Minibinder variants against a Massilia PEP-CTERM sorting domain-containing protein

Target sequence: MLKKLLCGAAMMACAMSAHAEVKVFDFSYQNFFQDYRDVTDILKGQFSVEDKNGDGVYGASELIAFKFVNHSYAPCANESGDNETSCSINSFSYQPGGLLNFSMDKTRRNDWSDTYYTARSGDRYGFTSWSSGGGQPYYTAYLWTENTQFSITAVPEPQTYMMLGAGLLALFGAARRRSASTAKLES

Starting binder, 86 residues: MNKEYLKELPEEELEKIIEALQNGTNVYVQGENIRMNVLVIDPERGEVIVLVWKKGRFIAFELEVDLNEESIEEFLKEVKERLEKL

The predicted pose of the binder on its target:
Amino acid sequence: MLKKLLCGAAMMACAMSAHAEVKVFDFSYQNFFQDYRDVTDILKGQFSVEDKNGDGVYGASELIAFKFVNHSYAPCANESGDNETSCSINSFSYQPGGLLNFSMDKTRRNDWSDTYYTARSGDRYGFTSWSSGGGQPYYTAYLWTENTQFSITAVPEPQTYMMLGAGLLALFGAARRRSASTAKLES
Amino acid sequence: MNKEYLKELPEEELEKIIEALQNGTNVYVQGENIRMNVLVIDPERGEVIVLVWKKGRFIAFELEVDLNEESIEEFLKEVKERLEKL
């Protein structure tokens, strides 16, 4: 049983070391101006990139996925009840330790309304809704201010977690075997 | 005023857009097979959102508009160009 666990851990560690090209980042902004008030709301997102050239800067061509405030812009995903959706990735760049820049648009259409999202780093996150019955559209936006706080963290790869867990188990198992092996050698 | 940019709208509806932009107010206009909202979201910066329904299609975009005659014509030209890309 213990040998099977150690073999499994070793195989998982080898597999994890062979995978290295996709990076995932969780980010957030907090403190905005909305509807004539300062608000402490947190707007969260996640993106993933493929590091193609190793120059330390990720551009739009390296972007695999981008989600902000529970809406996916890459891939451009229909949400529940949508008849049609469209997305635009107008710009994207990220330099680790530096600035995240993005400008994204998304439209959603269902039987009751048409909705337009604008996500522009350093500027605004806007939401517009227009009822299929006509009338006045609804609009609101979170505006970036000098008080808006940015946070970003690289998300460890799932294989890294498994490798760390497997390594801890292997070290714990090896410690038990060293104790047992030391006893044998003393004999 | 060059009304050729948005011929789908009757002249009186086009004039509503011009007046709304000059006053910094929102406007809803409609014509044959087109419905449009222009939302002035920041009148000091001239920032607007345009929402268009035309022949079963919906598009939305942001533009900057100055409240002078030349910039209003550029606004109408830009809207036309966006509609033609559909």

The site on this PEP-CTERM protein is made mostly of β-strands. Target residues Tyr116, Thr128, Trp130, Pro137 and Tyr139 form a largely nonpolar patch, flanked by Arg109 and Asp114 on one side and by Arg120, Asp123 and Arg124 on the other.

The starting binder covers the patch with Tyr28 from its first strand, Arg35, Asn37, Leu39 and Ile41 from its second, and Ile49 and Leu51 from its third. Its fourth strand contributes Phe58, Ala60 and Glu62. All structures and effects on binding described here are computed estimates, presumably reasonable, and none is a measurement. Each variant is made from and compared with the working design, meaning the best design up to that point.

1. F58P+E62D likely loses on binding by a wide margin against the starting design. Binder Phe58 rests against target Thr107, Asp114 and Thr115, while binder Glu62 hydrogen-bonds to target Thr118 and forms salt bridges with Arg120 and Arg124. The variant cannot be placed reliably on the target. Proline removes both the aromatic ring and a backbone NH from the fourth strand, and aspartate shortens the reach of the acid, so either could be responsible.

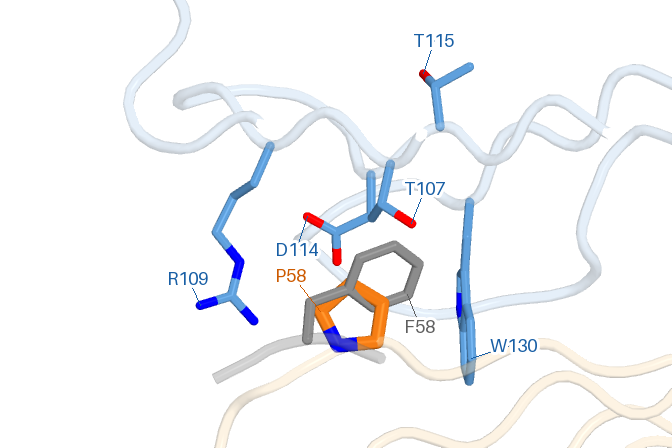
F58P beside target Thr107, Asp114, Thr115 and Trp130, with the old side chain in gray, the new one in orange and target residues in blue. The close-ups each come from a single predicted structure, whose polar contacts are dashed; the description keeps to bonds found in a majority of the models.

2. In the I41W variant, binding is predicted to be far weaker than in the working design. Binder Ile41, on the second strand, lies against the ring of target Tyr139. With tryptophan there, no dependable bound arrangement emerges, which suggests that the indole is too bulky for the space.

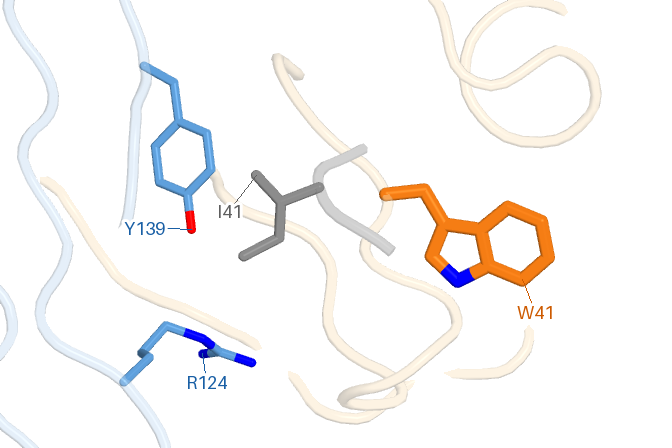
I41W near target Arg124 and Tyr139, with the variant laid onto the earlier design's pose.

3. Relative to the working design, I41A is expected to weaken the association greatly. The position of the binder on the target again becomes uncertain. A methyl group probably falls short of target Tyr139, which isoleucine reaches, so this position appears sensitive to too little volume as well as too much.

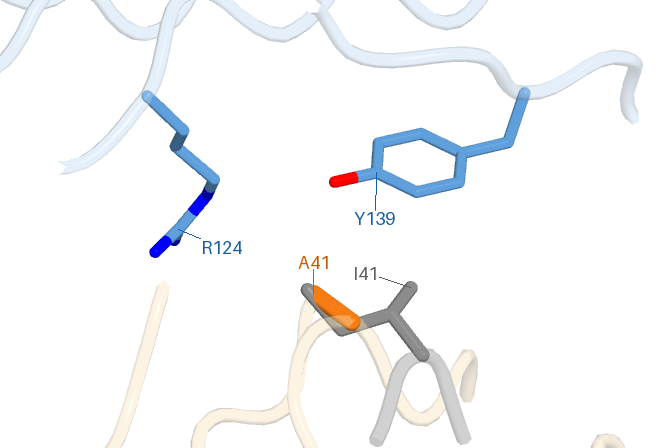
I41A with target Arg124 and Tyr139.

4. Against the working design, N37I likely loses heavily on binding. Binder Asn37 touches target Trp130 and Pro137 from the second strand, and the variant yields no trustworthy complex. Although those neighbors are nonpolar, a branched hydrocarbon may fit between them less well than a flat amide that can also hydrogen-bond.

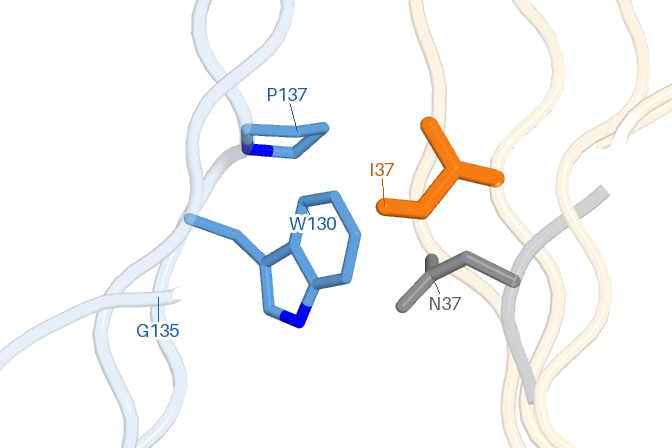
N37I with target Trp130, Gly135 and Pro137.

5. With R35L+W53Q, modelled binding is stronger than in the working design. Binder Leu35 keeps the contact that arginine makes with target Trp130, without the charge. On the third strand, binder Trp53 only grazes target Arg109 and Trp130, whereas Gln53 lies against Trp130 and hydrogen-bonds to target Asp114 and the backbone of Ser131. Binder Tyr28 also settles against target Gly134 and Gly135, with a hydrogen bond to the latter's backbone. The added polar contacts plausibly help, but neither substitution can be credited alone. Both are carried forward.

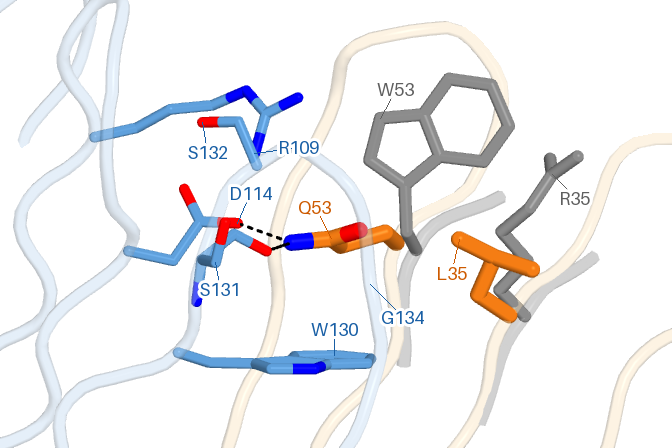
R35L+W53Q with target Arg109, Asp114, Trp130 and Ser131.

6. Y28E+Q53W is predicted to strengthen the association relative to the working design. Binder Glu28 gives up the tyrosine's hold on the target's glycine loop and only brushes Trp130 and Gly135. The restored binder Trp53 now hydrogen-bonds to target Asp114 and lies along Trp130, Ser131 and Ser132. Elsewhere, binder Asn37 loses a hydrogen bond to the backbone of target Gly135, and binder Arg57 and Glu62 lose packing against target Glu84 and Thr118, respectively. These contacts do not readily explain the gain. Both substitutions enter the working design.

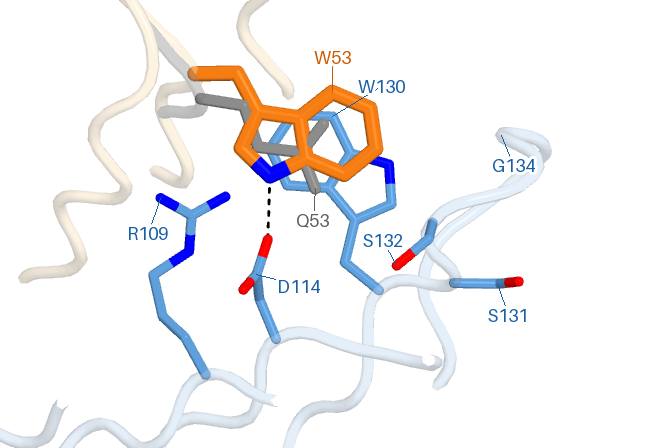
Q53W with target Asp114, Trp130, Ser131 and Ser132.

7. L51G likely ties with the working design on binding. Binder Leu51 reaches from the third strand to target Tyr116, Thr128, Trp130 and Pro137, while glycine retains only a faint contact with Trp130. Binder Leu35, Asn37 and Trp53 also lose some packing. In exchange, binder Asn37 hydrogen-bonds to target Trp130, binder Ile49 meets the same ring, and binder Leu39 reaches target Tyr139. This rearrangement may offset the missing side chain. The working design keeps Leu51.

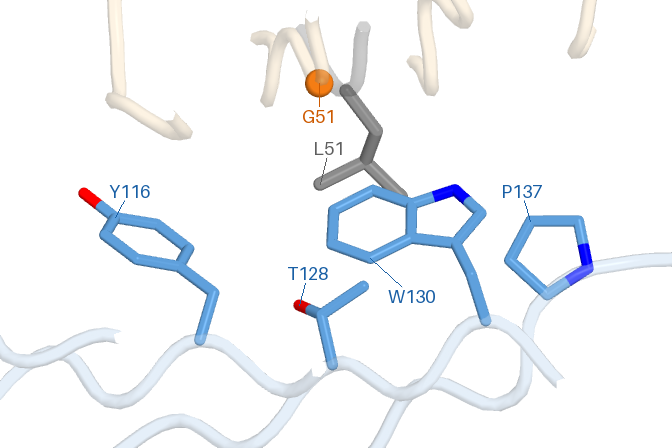
L51G with target Tyr116, Thr128, Trp130 and Pro137.

8. In the L35R+F58P variant, computed binding is much weaker than in the working design. Beforehand, binder Leu35 touches target Trp130, and binder Phe58 sits among target Thr107, Arg109, Asp114, Thr115 and Trp130. Afterward, the binder has no well-defined placement. Arg35 is compatible with a complex in the starting design, which makes the proline within a strand the likelier cause, though it is not tested alone.

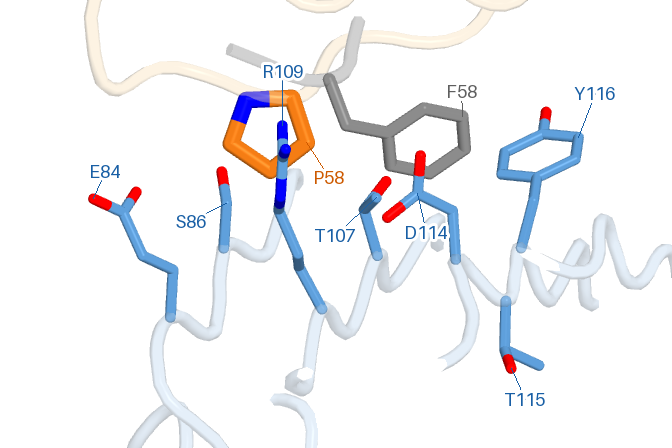
F58P with target Thr107, Arg109, Asp114, Thr115 and Tyr116.

9. Relative to the working design, E47D+L67K strengthens the predicted association. On the third strand, binder Glu47 forms a salt bridge with target Arg124 but also lies near the negative charge of target Asp123. The shorter Asp47 keeps the bridge without that close approach. Binder position 67 is in a loop and has no lasting target contact as leucine or lysine. Reduced repulsion is a reasonable explanation, although an indirect effect of Lys67 remains possible. Both substitutions are kept.

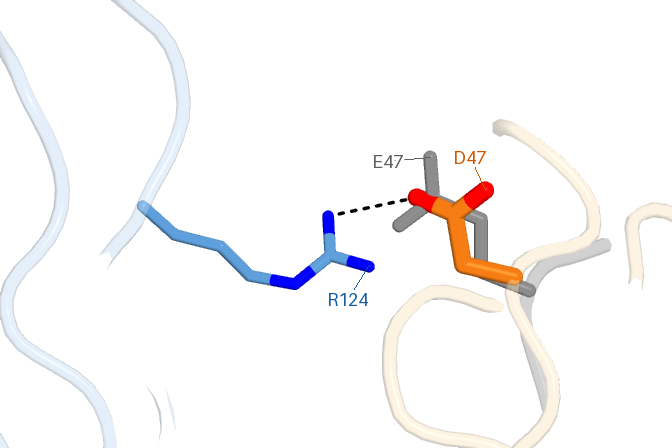
E47D with target Arg124.

10. Against the working design, I41P+R57E likely loses on binding. Binder Arg57, on the fourth strand, forms a salt bridge with target Glu84, and Glu57 replaces that attraction with neighboring negative charges. Binder Pro41 still touches target Tyr139, as isoleucine does. The charge reversal is the more visible cost, but proline may also strain the second strand.

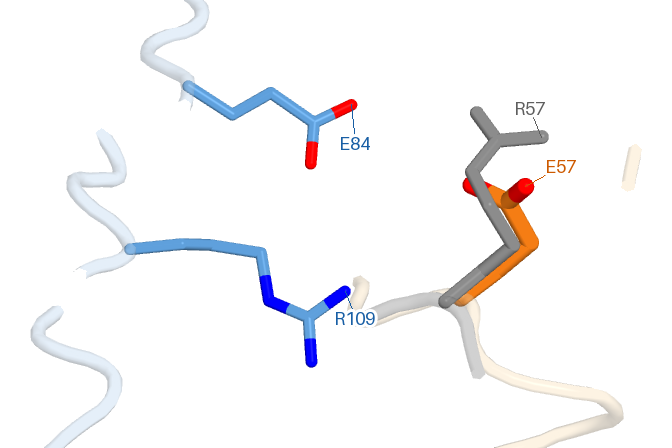
R57E with target Glu84 and Arg109.

11. With F58Y+E62T, binding is expected to be far weaker than in the working design. Binder Phe58 contacts target Thr107, Asp114 and Trp130, and binder Glu62 combines a backbone hydrogen bond to target Tyr116 with salt bridges to Arg120 and Arg124. No reliable complex is obtained for the variant. Threonine cannot supply the charge for those bridges, and the tyrosine hydroxyl may crowd a snug site, but the two effects cannot be separated.

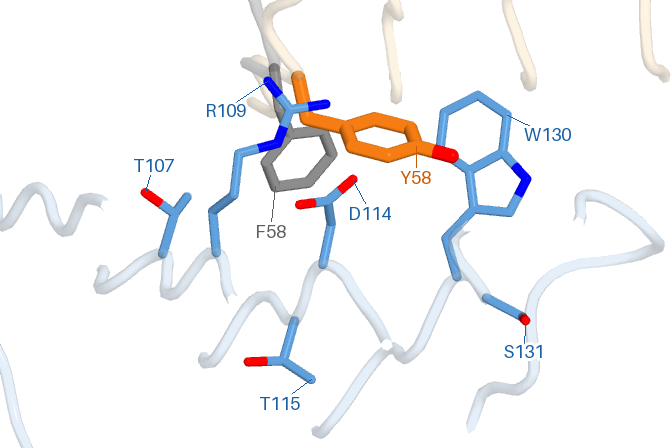
F58Y near target Thr107, Asp114 and Trp130, with the variant laid onto the earlier design's pose.

12. I41A+F58L sharply weakens the modelled association relative to the working design. The substitutions shrink the binder side chains that meet target Tyr139 at one end of the site and target Thr107, Asp114 and Trp130 at the other, and the binding geometry becomes uncertain. I41A is already very costly alone in variant 3, so this result says little about leucine at position 58.

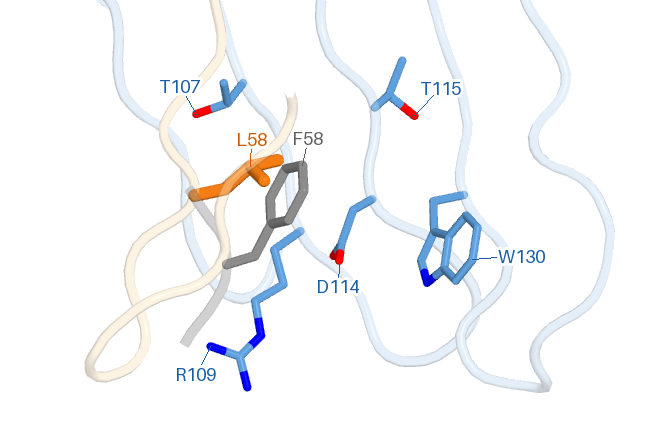
F58L with target Thr107, Asp114, Thr115 and Trp130.

13. A60L+E62D likely falls far behind the working design on binding. Binder Ala60 lies against target Tyr116, the residue to which binder Glu62 makes its backbone hydrogen bond. The variant finds no convincing position on the target. Leucine may push the closely set strands apart, and aspartate may be too short to engage target Arg120 and Arg124 as glutamate does.

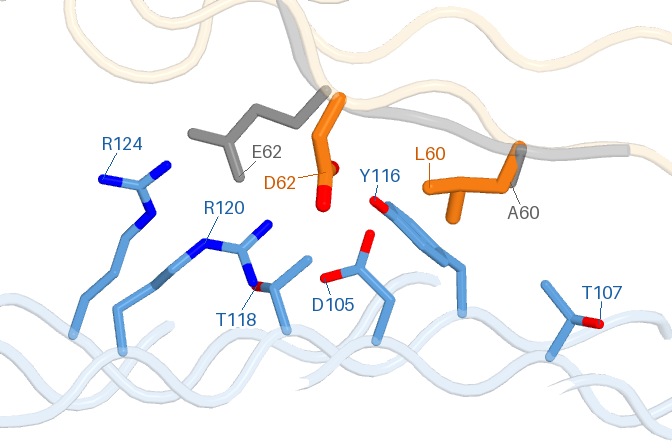
A60L+E62D near target Tyr116, Thr118, Arg120 and Arg124, with the variant laid onto the earlier design's pose.

14. In the I41L variant, predicted binding is weaker than in the working design. Binder Leu41 touches target Tyr139 just as Ile41 does, so the contacts leave the loss unexplained. The two side chains are the same size, and isoleucine may simply have the better shape, since branching at the β-carbon suits a strand.

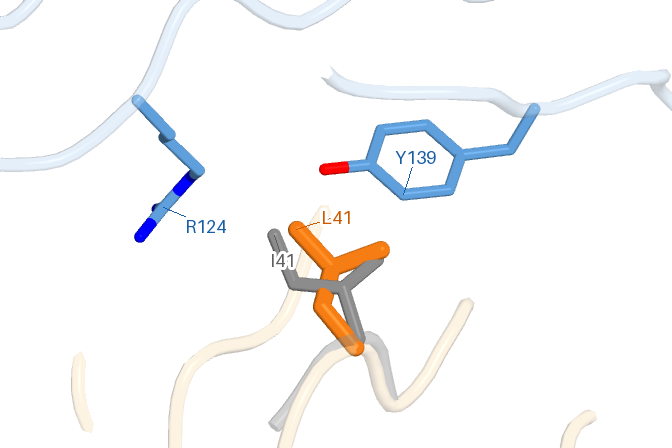
I41L with target Arg124 and Tyr139.

15. Relative to the working design, R45D is computed to weaken the association severely. Binder Arg45 sits in a loop and forms a salt bridge with target Asp123, despite lying near the positive charge of target Arg124. With aspartate, the complex can no longer be modelled with confidence. The substitution probably trades that bridge for repulsion and adds an acid where binder Asp47 and Glu62 already pair with target Arg124.

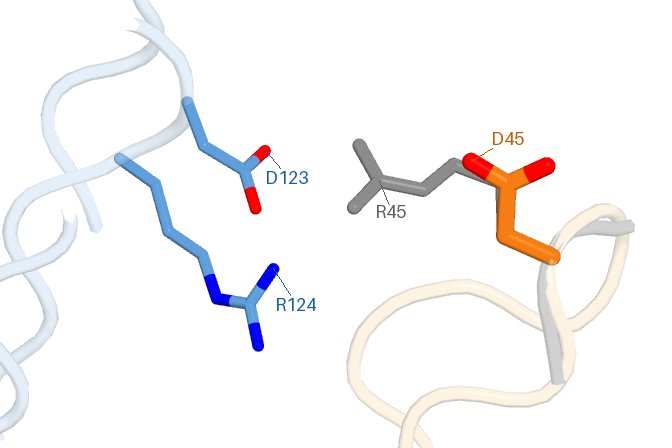
R45D near target Asp123 and Arg124, with the variant laid onto the earlier design's pose.

16. Against the working design, W53R likely wins on binding. Binder Trp53 hydrogen-bonds to target Asp114 and lies along Trp130, Ser131, Ser132 and Gly134. Arg53 forms a salt bridge with target Asp114, hydrogen-bonds to the backbone of Trp130 and Ser131, and still rests on Trp130. The charge pairing and hydrogen bonds appear to outweigh both the lost loop packing and the nearby positive charge of target Arg109. Arg53 joins the working design.

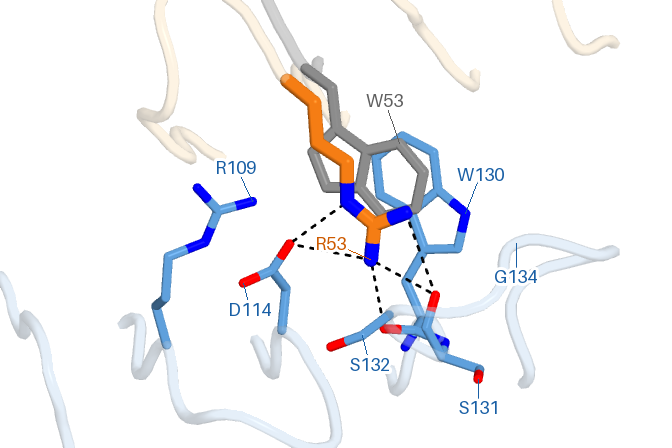
W53R with target Arg109, Asp114, Trp130 and Ser131.

17. With F58A, modelled binding is far weaker than in the working design. Binder Phe58 contacts target Thr107, Arg109, Asp114, Thr115 and Trp130, of which alanine keeps only Arg109. Binder Leu51 also leaves target Tyr116. New contacts from binder Asn37 and Leu39 to target Trp130 and Pro137, respectively, evidently do not compensate. As a lone substitution, this is the clearest sign that the phenyl ring anchors the fourth strand.

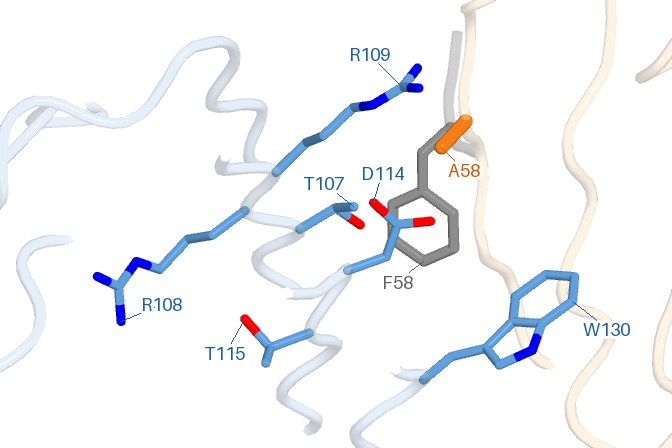
F58A with target Thr107, Arg109, Asp114, Thr115 and Trp130.

18. I41E+F58M is expected to weaken the association relative to the working design. Binder Glu41 stays against target Tyr139, adds a hydrogen bond to it, and forms a salt bridge with target Arg124. Binder Met58 retains target Thr107, Arg109 and Asp114 but misses Thr115 and Trp130. As with F58A, binder Leu51 loses target Tyr116 and binder Leu39 gains target Pro137. Methionine seems to replace the ring only in part, and whether Glu41 helps or hurts is unresolved. Neither substitution is kept.

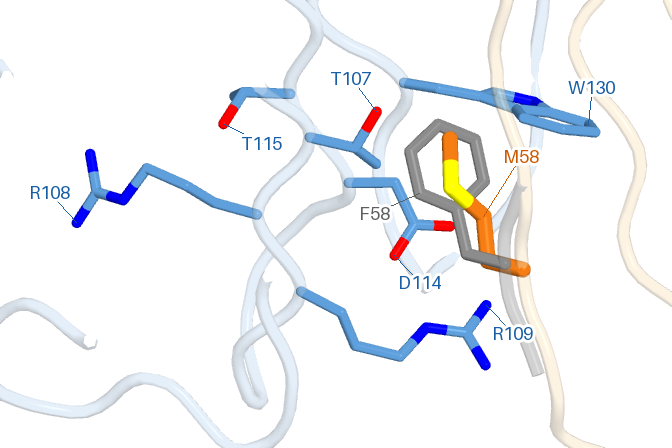
F58M with target Thr107, Arg109, Asp114, Thr115 and Trp130.

The best design overall is variant 16, which differs from the start by Y28E+R35L+E47D+W53R+L67K. It is predicted to bind far better than the starting design, and its interface is modelled with confidence.

Final binder sequence: MNKEYLKELPEEELEKIIEALQNGTNVEVQGENILMNVLVIDPERGDVIVLVRKKGRFIAFELEVDKNEESIEEFLKEVKERLEKL

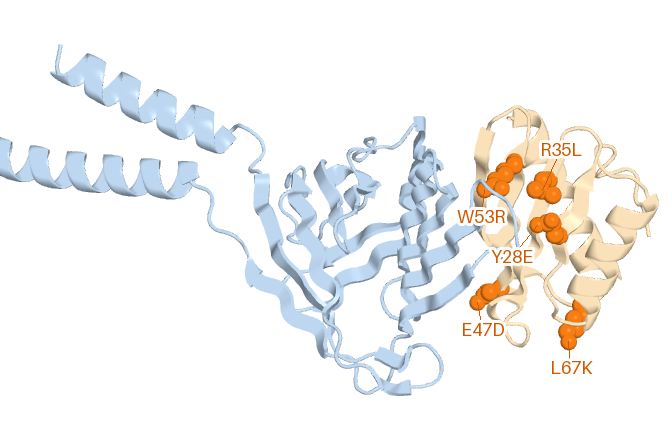
The whole final complex, with the target in pale blue, the binder in pale orange and the side chains that differ from the start as orange spheres.

Against this target, the predictions favor a binder sheet with well-fitted nonpolar side chains at positions 58 and 41. Phenylalanine at 58 spans the surface from target Thr107 to Trp130, and isoleucine at 41 meets target Tyr139, where leucine does worse and alanine and tryptophan do far worse. Between them, binder Leu35, Asn37, Ile49, Leu51 and Ala60 cover the aromatic patch. Asn37 is strongly preferred over isoleucine, whereas Leu51 can become glycine at little predicted cost despite its central location.

Around the patch, the predictions favor complementary charges. Binder position 53 does best with an arginine that reaches target Asp114 and the backbone of Trp130 and Ser131. Binder Arg45 and Arg57 pair with target Asp123 and Glu84, respectively, while binder Asp47 pairs with target Arg124, and binder Glu62 with both Arg120 and Arg124. The changes most clearly to avoid are removing the ring at 58, making 41 much larger or smaller, putting isoleucine at 37 and reversing the charge at 45. Proline in the contact strands, an acid at 57, a larger residue at 60 and a shorter one at 62 also look unfavorable, though each is seen only alongside another substitution.